# Nanobody substitutions against a bacterial aminoacyl-tRNA synthetase family protein

The target is a bacterial protein containing a class II aminoacyl-tRNA synthetase family domain, and the sequence here may be a single domain of it. The binder is a nanobody (VHH) of 113 residues.

Target sequence: MKIQAPRGMRDFTPALLRKRNYVIDILKQQFTHYGFLPIETPAMELLSSLTGKYGDEGDQLMFKVLNSRIHEQKDAAAIQAALLTLATSGKDSTLITERALRYDLTVPFARFVASHQHELQFPFRRYQIQPVWRADRPQKGRYREFWQCDIDSIGAKSLLNECEVLQLCDAVLNA

Starting design: QVQLQESGGGLVQPGGSLRLSCAASGTDIRESFMGWYRQAPGKERELVASIFRLAITFYAESVEGRFTISRDNVKNTLYLQMNSLKPEDTAMYYCRDIVTQSWGQGTQVTVSS

Backbone model:
Amino acid sequence: MKIQAPRGMRDFTPALLRKRNYVIDILKQQFTHYGFLPIETPAMELLSSLTGKYGDEGDQLMFKVLNSRIHEQKDAAAIQAALLTLATSGKDSTLITERALRYDLTVPFARFVASHQHELQFPFRRYQIQPVWRADRPQKGRYREFWQCDIDSIGAKSLLNECEVLQLCDAVLNA
Amino acid sequence: QVQLQESGGGLVQPGGSLRLSCAASGTDIRESFMGWYRQAPGKERELVASIFRLAITFYAESVEGRFTISRDNVKNTLYLQMNSLKPEDTAMYYCRDIVTQSWGQGTQVTVSS
Repeated sequence: MKIQAPRGMRDFTPALLRKRNYVIDILKQQFTHYGFLPIETPAMELLSSLTGKYGDEGDQLMFKVLNSRIHEQKDAAAIQAALLTLATSGKDSTLITERALRYDLTVPFARFVASHQHELQFPFRRYQIQPVWRADRPQKGRYREFWQCDIDSIGAKSLLNECEVLQLCDAVLNA
Repeated sequence: QVQLQESGGGLVQPGGSLRLSCAASGTDIRESFMGWYRQAPGKERELVASIFRLAITFYAESVEGRFTISRDNVKNTLYLQMNSLKPEDTAMYYCRDIVTQSWGQGTQVTVSS
């Protein structure tokens, strides 16, 4: 019997969560002051939207989500063939997986802009503070689920600084 | 002043291929958000493919796997390679700088036997 979070993932206790939220609130206040607007995108994206965007290594480190109720598919032979192909070559099929957890915030942002361009005003300055998932081997200070802070603008020249919120929280906790 | 000029359209049989080009001036396509749109008769313009900074690309589901967007930063030219063309792909194709909301004049693609 195992009573634990999945490897490379963690619960946040009230004390730890308070520290993370404190950092996040400071970041939000600064971004808002400089005219960045918040967006959020779904935790999952269509696998077709993510495939090929991160190179071969990155594509293999995505957490892919098995389709629900796969046993209710009428063409069981096609599913068997798709599974065999996946097991032998690593080639995905929408019969098996249609979605994946986001690997970063950059690709979801580009999809968001493409989907909503008619209602956005440019220049557009946005921030996202959301978790991402990567199937790396877990190590101290490296998690498979961690928060990224991603800021970006379109239509204005700016040098954008990336910040991984998880690294800030780990530094506070380990200091 | 952003100016976009499409070329490379034409008549092609089903299953064939075409490569569209969009020569851009007044904008740096490497740093912008560029897209190809199409408009079939009686329908609204729809996004077909787009390319963002760092060569991040997106495709409409109807063209995924068949179309490829790319760019040549030296020539400041956007491309759309269209393979396995279907009659449903028949449309006027437009190049767009999404950030400036600039459009080209379009190039006709007709897929028929």

The target's site combines helical residues (S48, S49, T106, V107, F109, A110, R111, V113, A114, Q117), a strand (D152, S153, I154) and loop residues (K53, F122, G155, K157). Numbering is sequential along each chain and follows no antibody scheme.

In the starting binder, F33 of CDR1, F52, I56 and F58 of CDR2, and I98 and V99 of CDR3 supply the packing. Polar contacts come from R53, T57, R96 and framework residue Y37. All structures and binding outcomes here are computed rather than measured. Each step makes substitutions in the binder and is compared with the running best, initially the starting design.

## Step 1: T57N/I98F

The predicted consequence of T57N/I98F for complex formation is a loss. Beforehand, the T57 backbone hydrogen-bonds to target K53, and I98 rests against target Q117. The variant cannot be placed reliably on the target, so its contacts offer no explanation. The starting design stays.

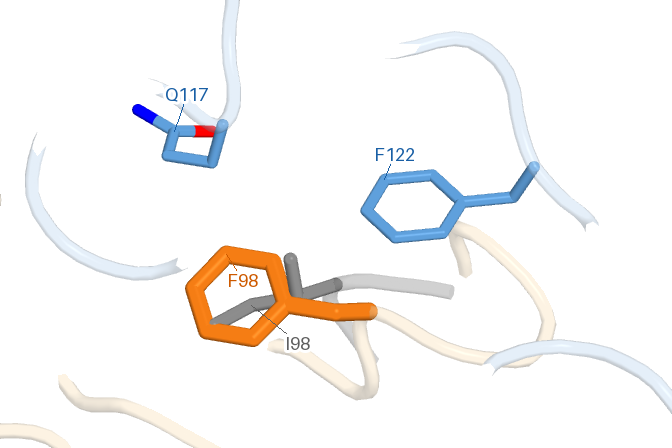
I98F beside target Q117 and F122, with the old side chain gray, the new one orange and target residues blue. These views use one predicted model apiece and draw its polar contacts as dashes; only those that persist from model to model count as bonds in the text.

## Step 2: F52L/F58L

The F52L/F58L variant is predicted to bind less strongly and is dropped. F52 lies against target F109, A110 and I154, and F58 against target V107, A110 and R111. Leucine keeps the hydrophobicity but offers less surface. With the variant's position uncertain, neither substitution can be singled out.

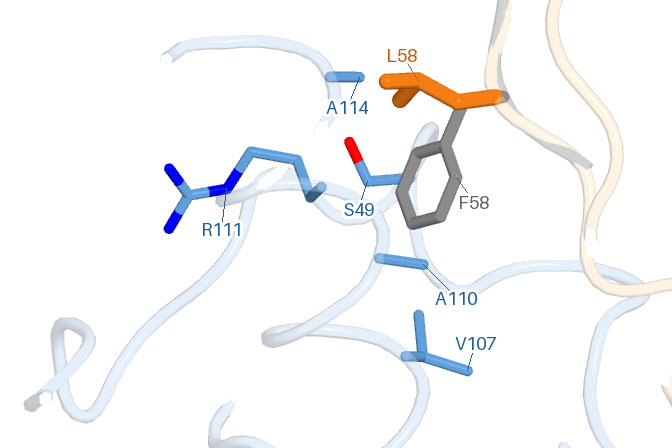
F58L, overlaid on the earlier design's pose, near target S49, V107, A110 and R111.

## Step 3: I98H/V99N

The computed verdict on I98H/V99N is worsened binding. I98 touches target Q117, while V99 meets target F122 and I154. No dependable arrangement emerges for the variant, but more polar side chains plausibly suit this largely nonpolar patch less well. Neither is kept.

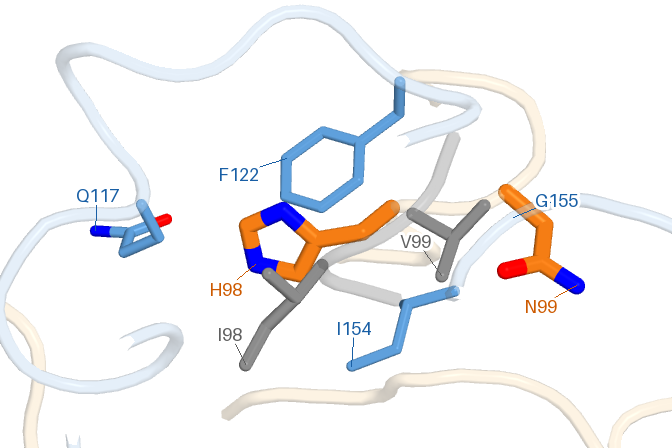
I98H and V99N with target Q117, F122, I154 and G155.

## Step 4: F52W/V99W

For F52W/V99W, the modelled effect on complex formation is a loss. F52 and V99 both reach target I154, so tryptophans at both positions may crowd one another or the strand. That remains an inference, since the new geometry is unresolved. The running best is unchanged.

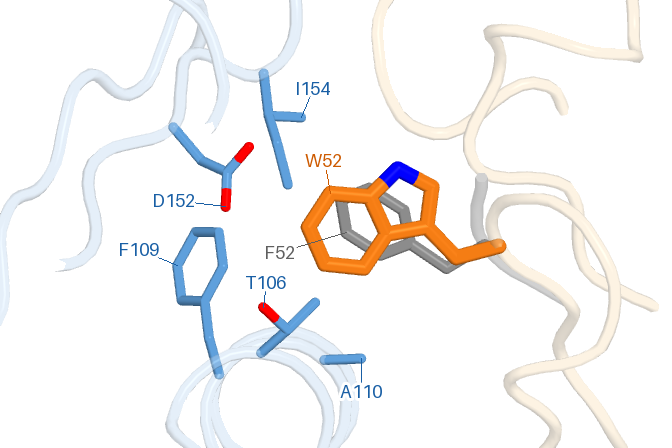
F52W among target F109, A110, D152 and I154.

## Step 5: F52V/F58Y

The F52V/F58Y variant is expected to bind less strongly and is set aside. Valine removes the ring that meets target F109, A110 and I154, while tyrosine adds a hydroxyl to the ring beside target V107, A110 and R111. The modelled complex is too uncertain to show which matters.

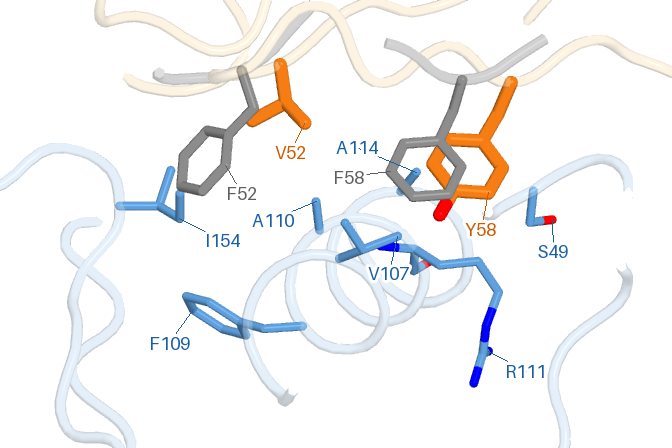
F52V and F58Y near target V107, F109, A110, R111 and I154.

## Step 6: F58N/V99Y

With F58N/V99Y in the binder, predicted binding worsens. A small amide replaces the ring lying along the target helix at V107, A110 and R111, and a bulky phenol replaces the valine at target F122 and I154. Either could disturb packing, but the new contacts cannot be assigned. Both are discarded.

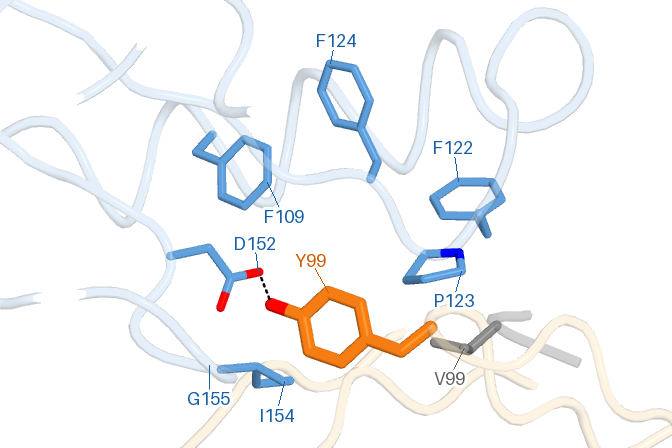
V99Y with target F109, F122, I154 and G155.

## Step 7: I56F/R96L

I56F/R96L brings a predicted loss in complex formation. I56 sits against target T106 and V107, and R96 hydrogen-bonds to target Q117. A leucine side chain cannot make that bond, and phenylalanine needs more room, though the variant gives no trustworthy structure to test either explanation. The starting design remains.

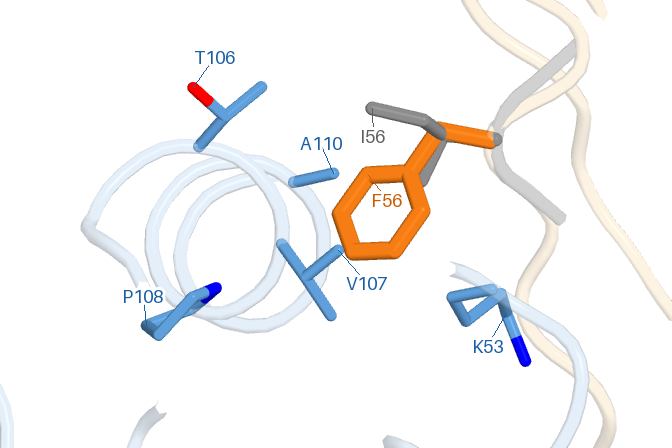
I56F, overlaid on the earlier design's pose, near target K53, T106, V107 and A110.

## Step 8: I56H/T57Y

The I56H/T57Y variant is computed to bind less strongly and is not retained. It puts a polar ring where I56 meets target T106 and V107, and enlarges the residue whose backbone bonds to target K53. Its placement is unclear, leaving the cause open.

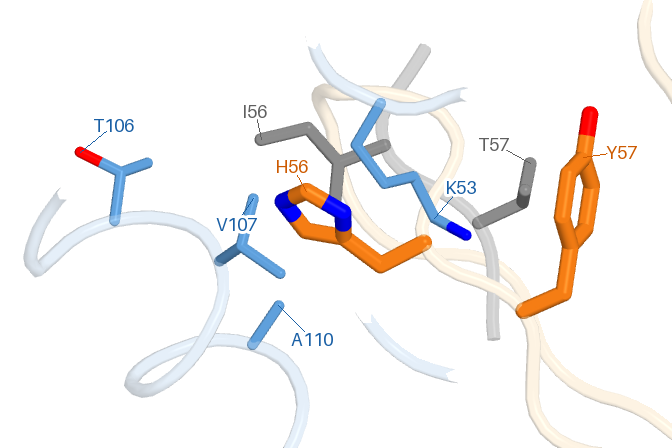
I56H and T57Y beside target K53, T106, V107 and A110.

## Step 9: S50Y/I56L

The verdict on S50Y/I56L is that predicted binding holds about steady. S50 only grazes target A114, whereas Y50 packs against it. L56 keeps target V107 and exchanges T106 for K53. Elsewhere, F33 gains target I154 and V99 gains target G155, but F58 loses target R111. These changes may offset each other, and the starting design remains the running best.

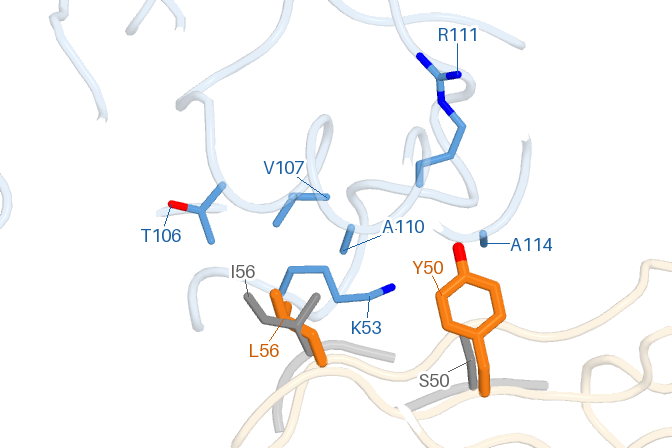
S50Y and I56L with target K53, T106, V107 and A114.

## Step 10: E31I/A55D

E31I/A55D makes essentially no difference to modelled complex formation. Neither position, in CDR1 and CDR2 respectively, holds a consistent contact with the target before or after. That may be why removing one negative charge and adding another has so little effect. The pair is not carried forward.

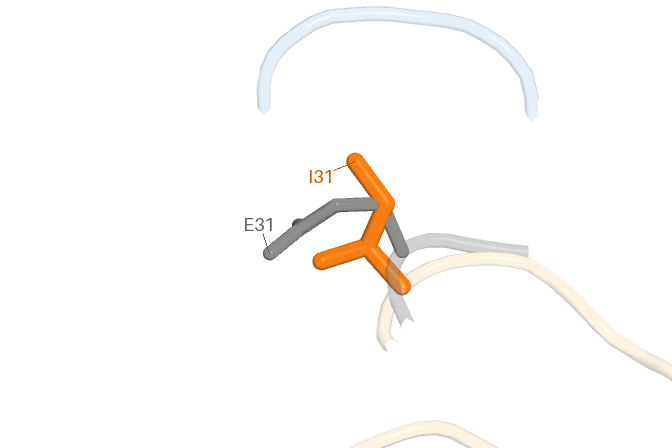
E31I, with no target residue close enough to be drawn.

## Step 11: R30S/I98V

The R30S/I98V variant is predicted to bind more strongly and becomes the running best. Position 30, in CDR1, makes no lasting target contact as either residue. V98 keeps the contact with target Q117 and, although smaller than isoleucine, also reaches target F122. F33 gains target A110 and I154, and F58 gains target S49. The scattered gains suggest that the binder settles a little differently, an effect that could come from either substitution.

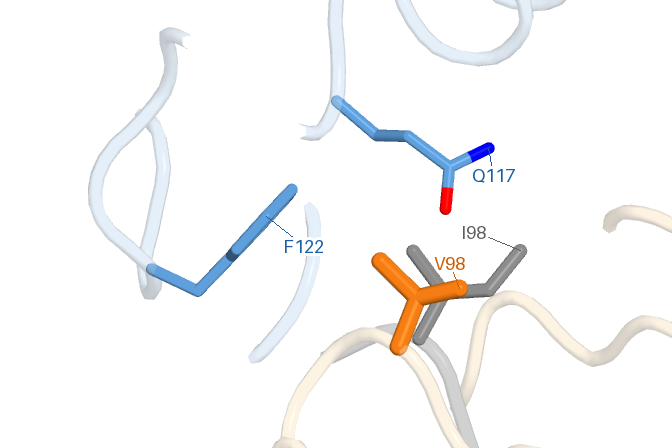
I98V beside target Q117 and F122.

## Step 12: L54G/T57D

The predicted consequence of L54G/T57D for complex formation is a large gain. D57 preserves the backbone hydrogen bond to target K53 and adds a salt bridge to the same lysine, which neutral threonine cannot form. F52 picks up packing with target F109 and V113, and R53 with target I154.

Position 54 has no persistent target contact in either form, but glycine may let CDR2 adopt a better-fitting shape. The charge pair is the most direct explanation, although its share is not isolated. Both substitutions join the running best.

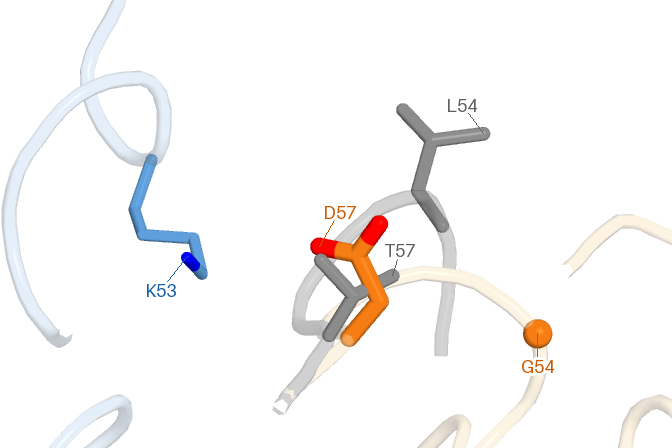
L54G and T57D with target K53.

## Step 13: F33Y/F52I

The computed verdict on F33Y/F52I is greatly worsened binding. Y33 keeps target V113 and A114 but leaves I154, instead touching and hydrogen-bonding to target Q117, while R96 loses its own bond to Q117. I52 keeps target A110 and V113 and gains A114, as does F58, but gives up target F109 and I154. The exchange of hydrogen bonds and the extra helix contacts apparently cannot repay the lost aromatic packing. Neither substitution is kept.

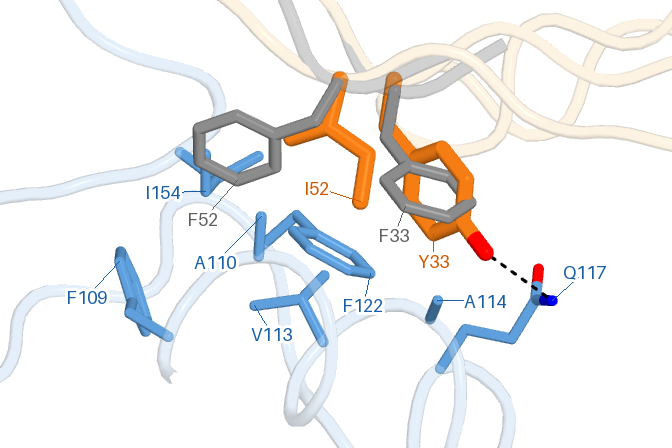
F33Y and F52I among target F109, V113, A114, Q117 and I154.

## Step 14: F52Y/D57S

The F52Y/D57S variant is expected to bind far less strongly and is dropped. Y52 hydrogen-bonds to target D152 and retains A110 and I154, but loses F109 and V113. S57 keeps the backbone bond to target K53 without the salt bridge, and R53 no longer touches target I154. Lost packing, lost charge pairing or both probably outweigh the new hydrogen bond.

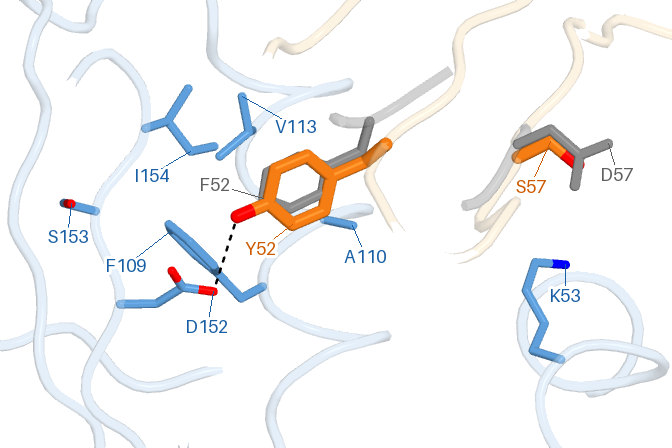
F52Y and D57S with target K53, F109, V113, D152 and I154.

## Step 15: A55D/F58L

With A55D/F58L in the binder, predicted binding improves, giving a new running best. L58 meets target S49, A110 and R111, just as F58 does in the preceding design. Position 55 still has no regular target contact, and I56 gains packing against target T106.

These contacts explain little of the gain. Each substitution has appeared with another partner in the starting background, A55D in an unchanged result and F58L in a loss, so the outcome of a pair is a poor guide to its members.

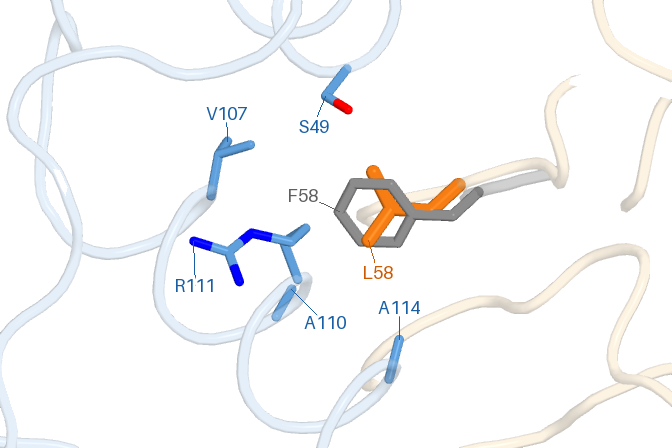
F58L near target S49, V107, A110, R111 and A114.

## Step 16: R53H/I56F

For R53H/I56F, the modelled effect on complex formation is a large loss. R53 forms a salt bridge with target D152, hydrogen-bonds to the backbone of target S153 and lies against target I154. I56 fits among target K53, T106, V107 and A110. Histidine is shorter than arginine and mostly neutral, and phenylalanine may be too bulky, but no reliable structure confirms either idea. The running best stands.

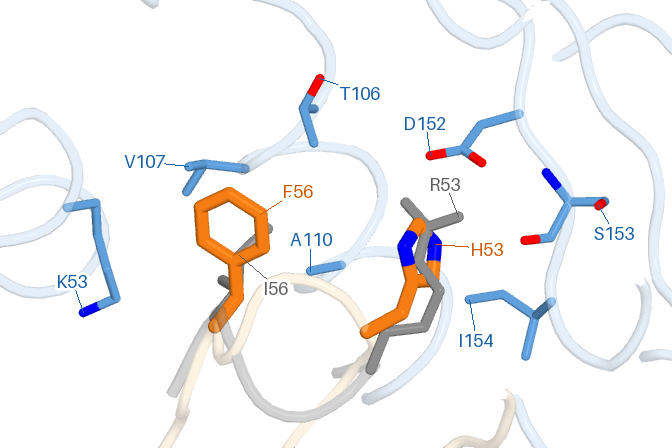
R53H and I56F with target K53, T106, V107, D152, S153 and I154.

## The final design

The best design overall comes from step 15 and carries R30S/L54G/A55D/T57D/F58L/I98V. It is predicted to bind far better than the starting design, and its interface is modelled with confidence. In that complex, binder E31 also touches target K157.

Final sequence: QVQLQESGGGLVQPGGSLRLSCAASGTDISESFMGWYRQAPGKERELVASIFRGDIDLYAESVEGRFTISRDNVKNTLYLQMNSLKPEDTAMYYCRDVVTQSWGQGTQVTVSS

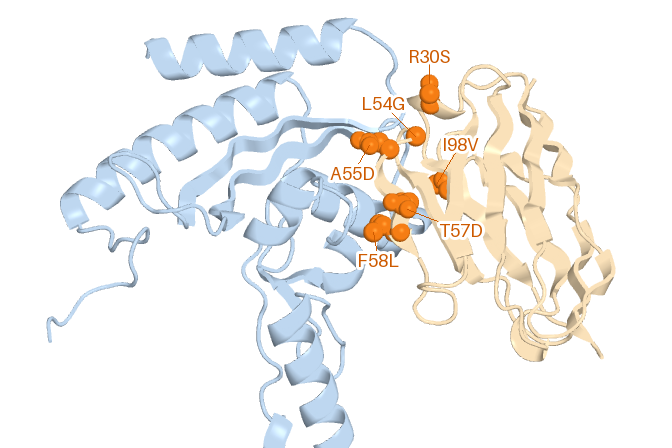
The whole final complex, with the target pale blue, the binder pale orange and side chains that differ from the start as orange spheres.

## What this target wants from a binder

The predictions favor a hydrophobic center spanning the target's helix and strand. Binder F33 covers target V113, A114 and I154, and binder F52 covers target F109, A110, V113 and I154. Every variant replacing either ring fares worse, though always alongside another substitution. Around them, aliphatic side chains suit the surface: binder I56 near target T106 and V107, L58 near target S49, A110 and R111, and V98 and V99 against target F122.

At the edges, the predictions favor complementary charge, with binder R53 paired to target D152 and binder D57 to target K53. Binder Y37 and R96 supply hydrogen bonds to target Q117. Binder S30, G54 and D55 accompany gains without consistent contacts, so their own contributions are unknown.

The computed results argue against rings at binder position 56, aromatic or polar replacements at 98 and 99, and removing the charged residues at 53, 57 or 96. They also discourage adding a tyrosine hydrogen bond at 33 or 52 at the expense of phenylalanine's nonpolar packing.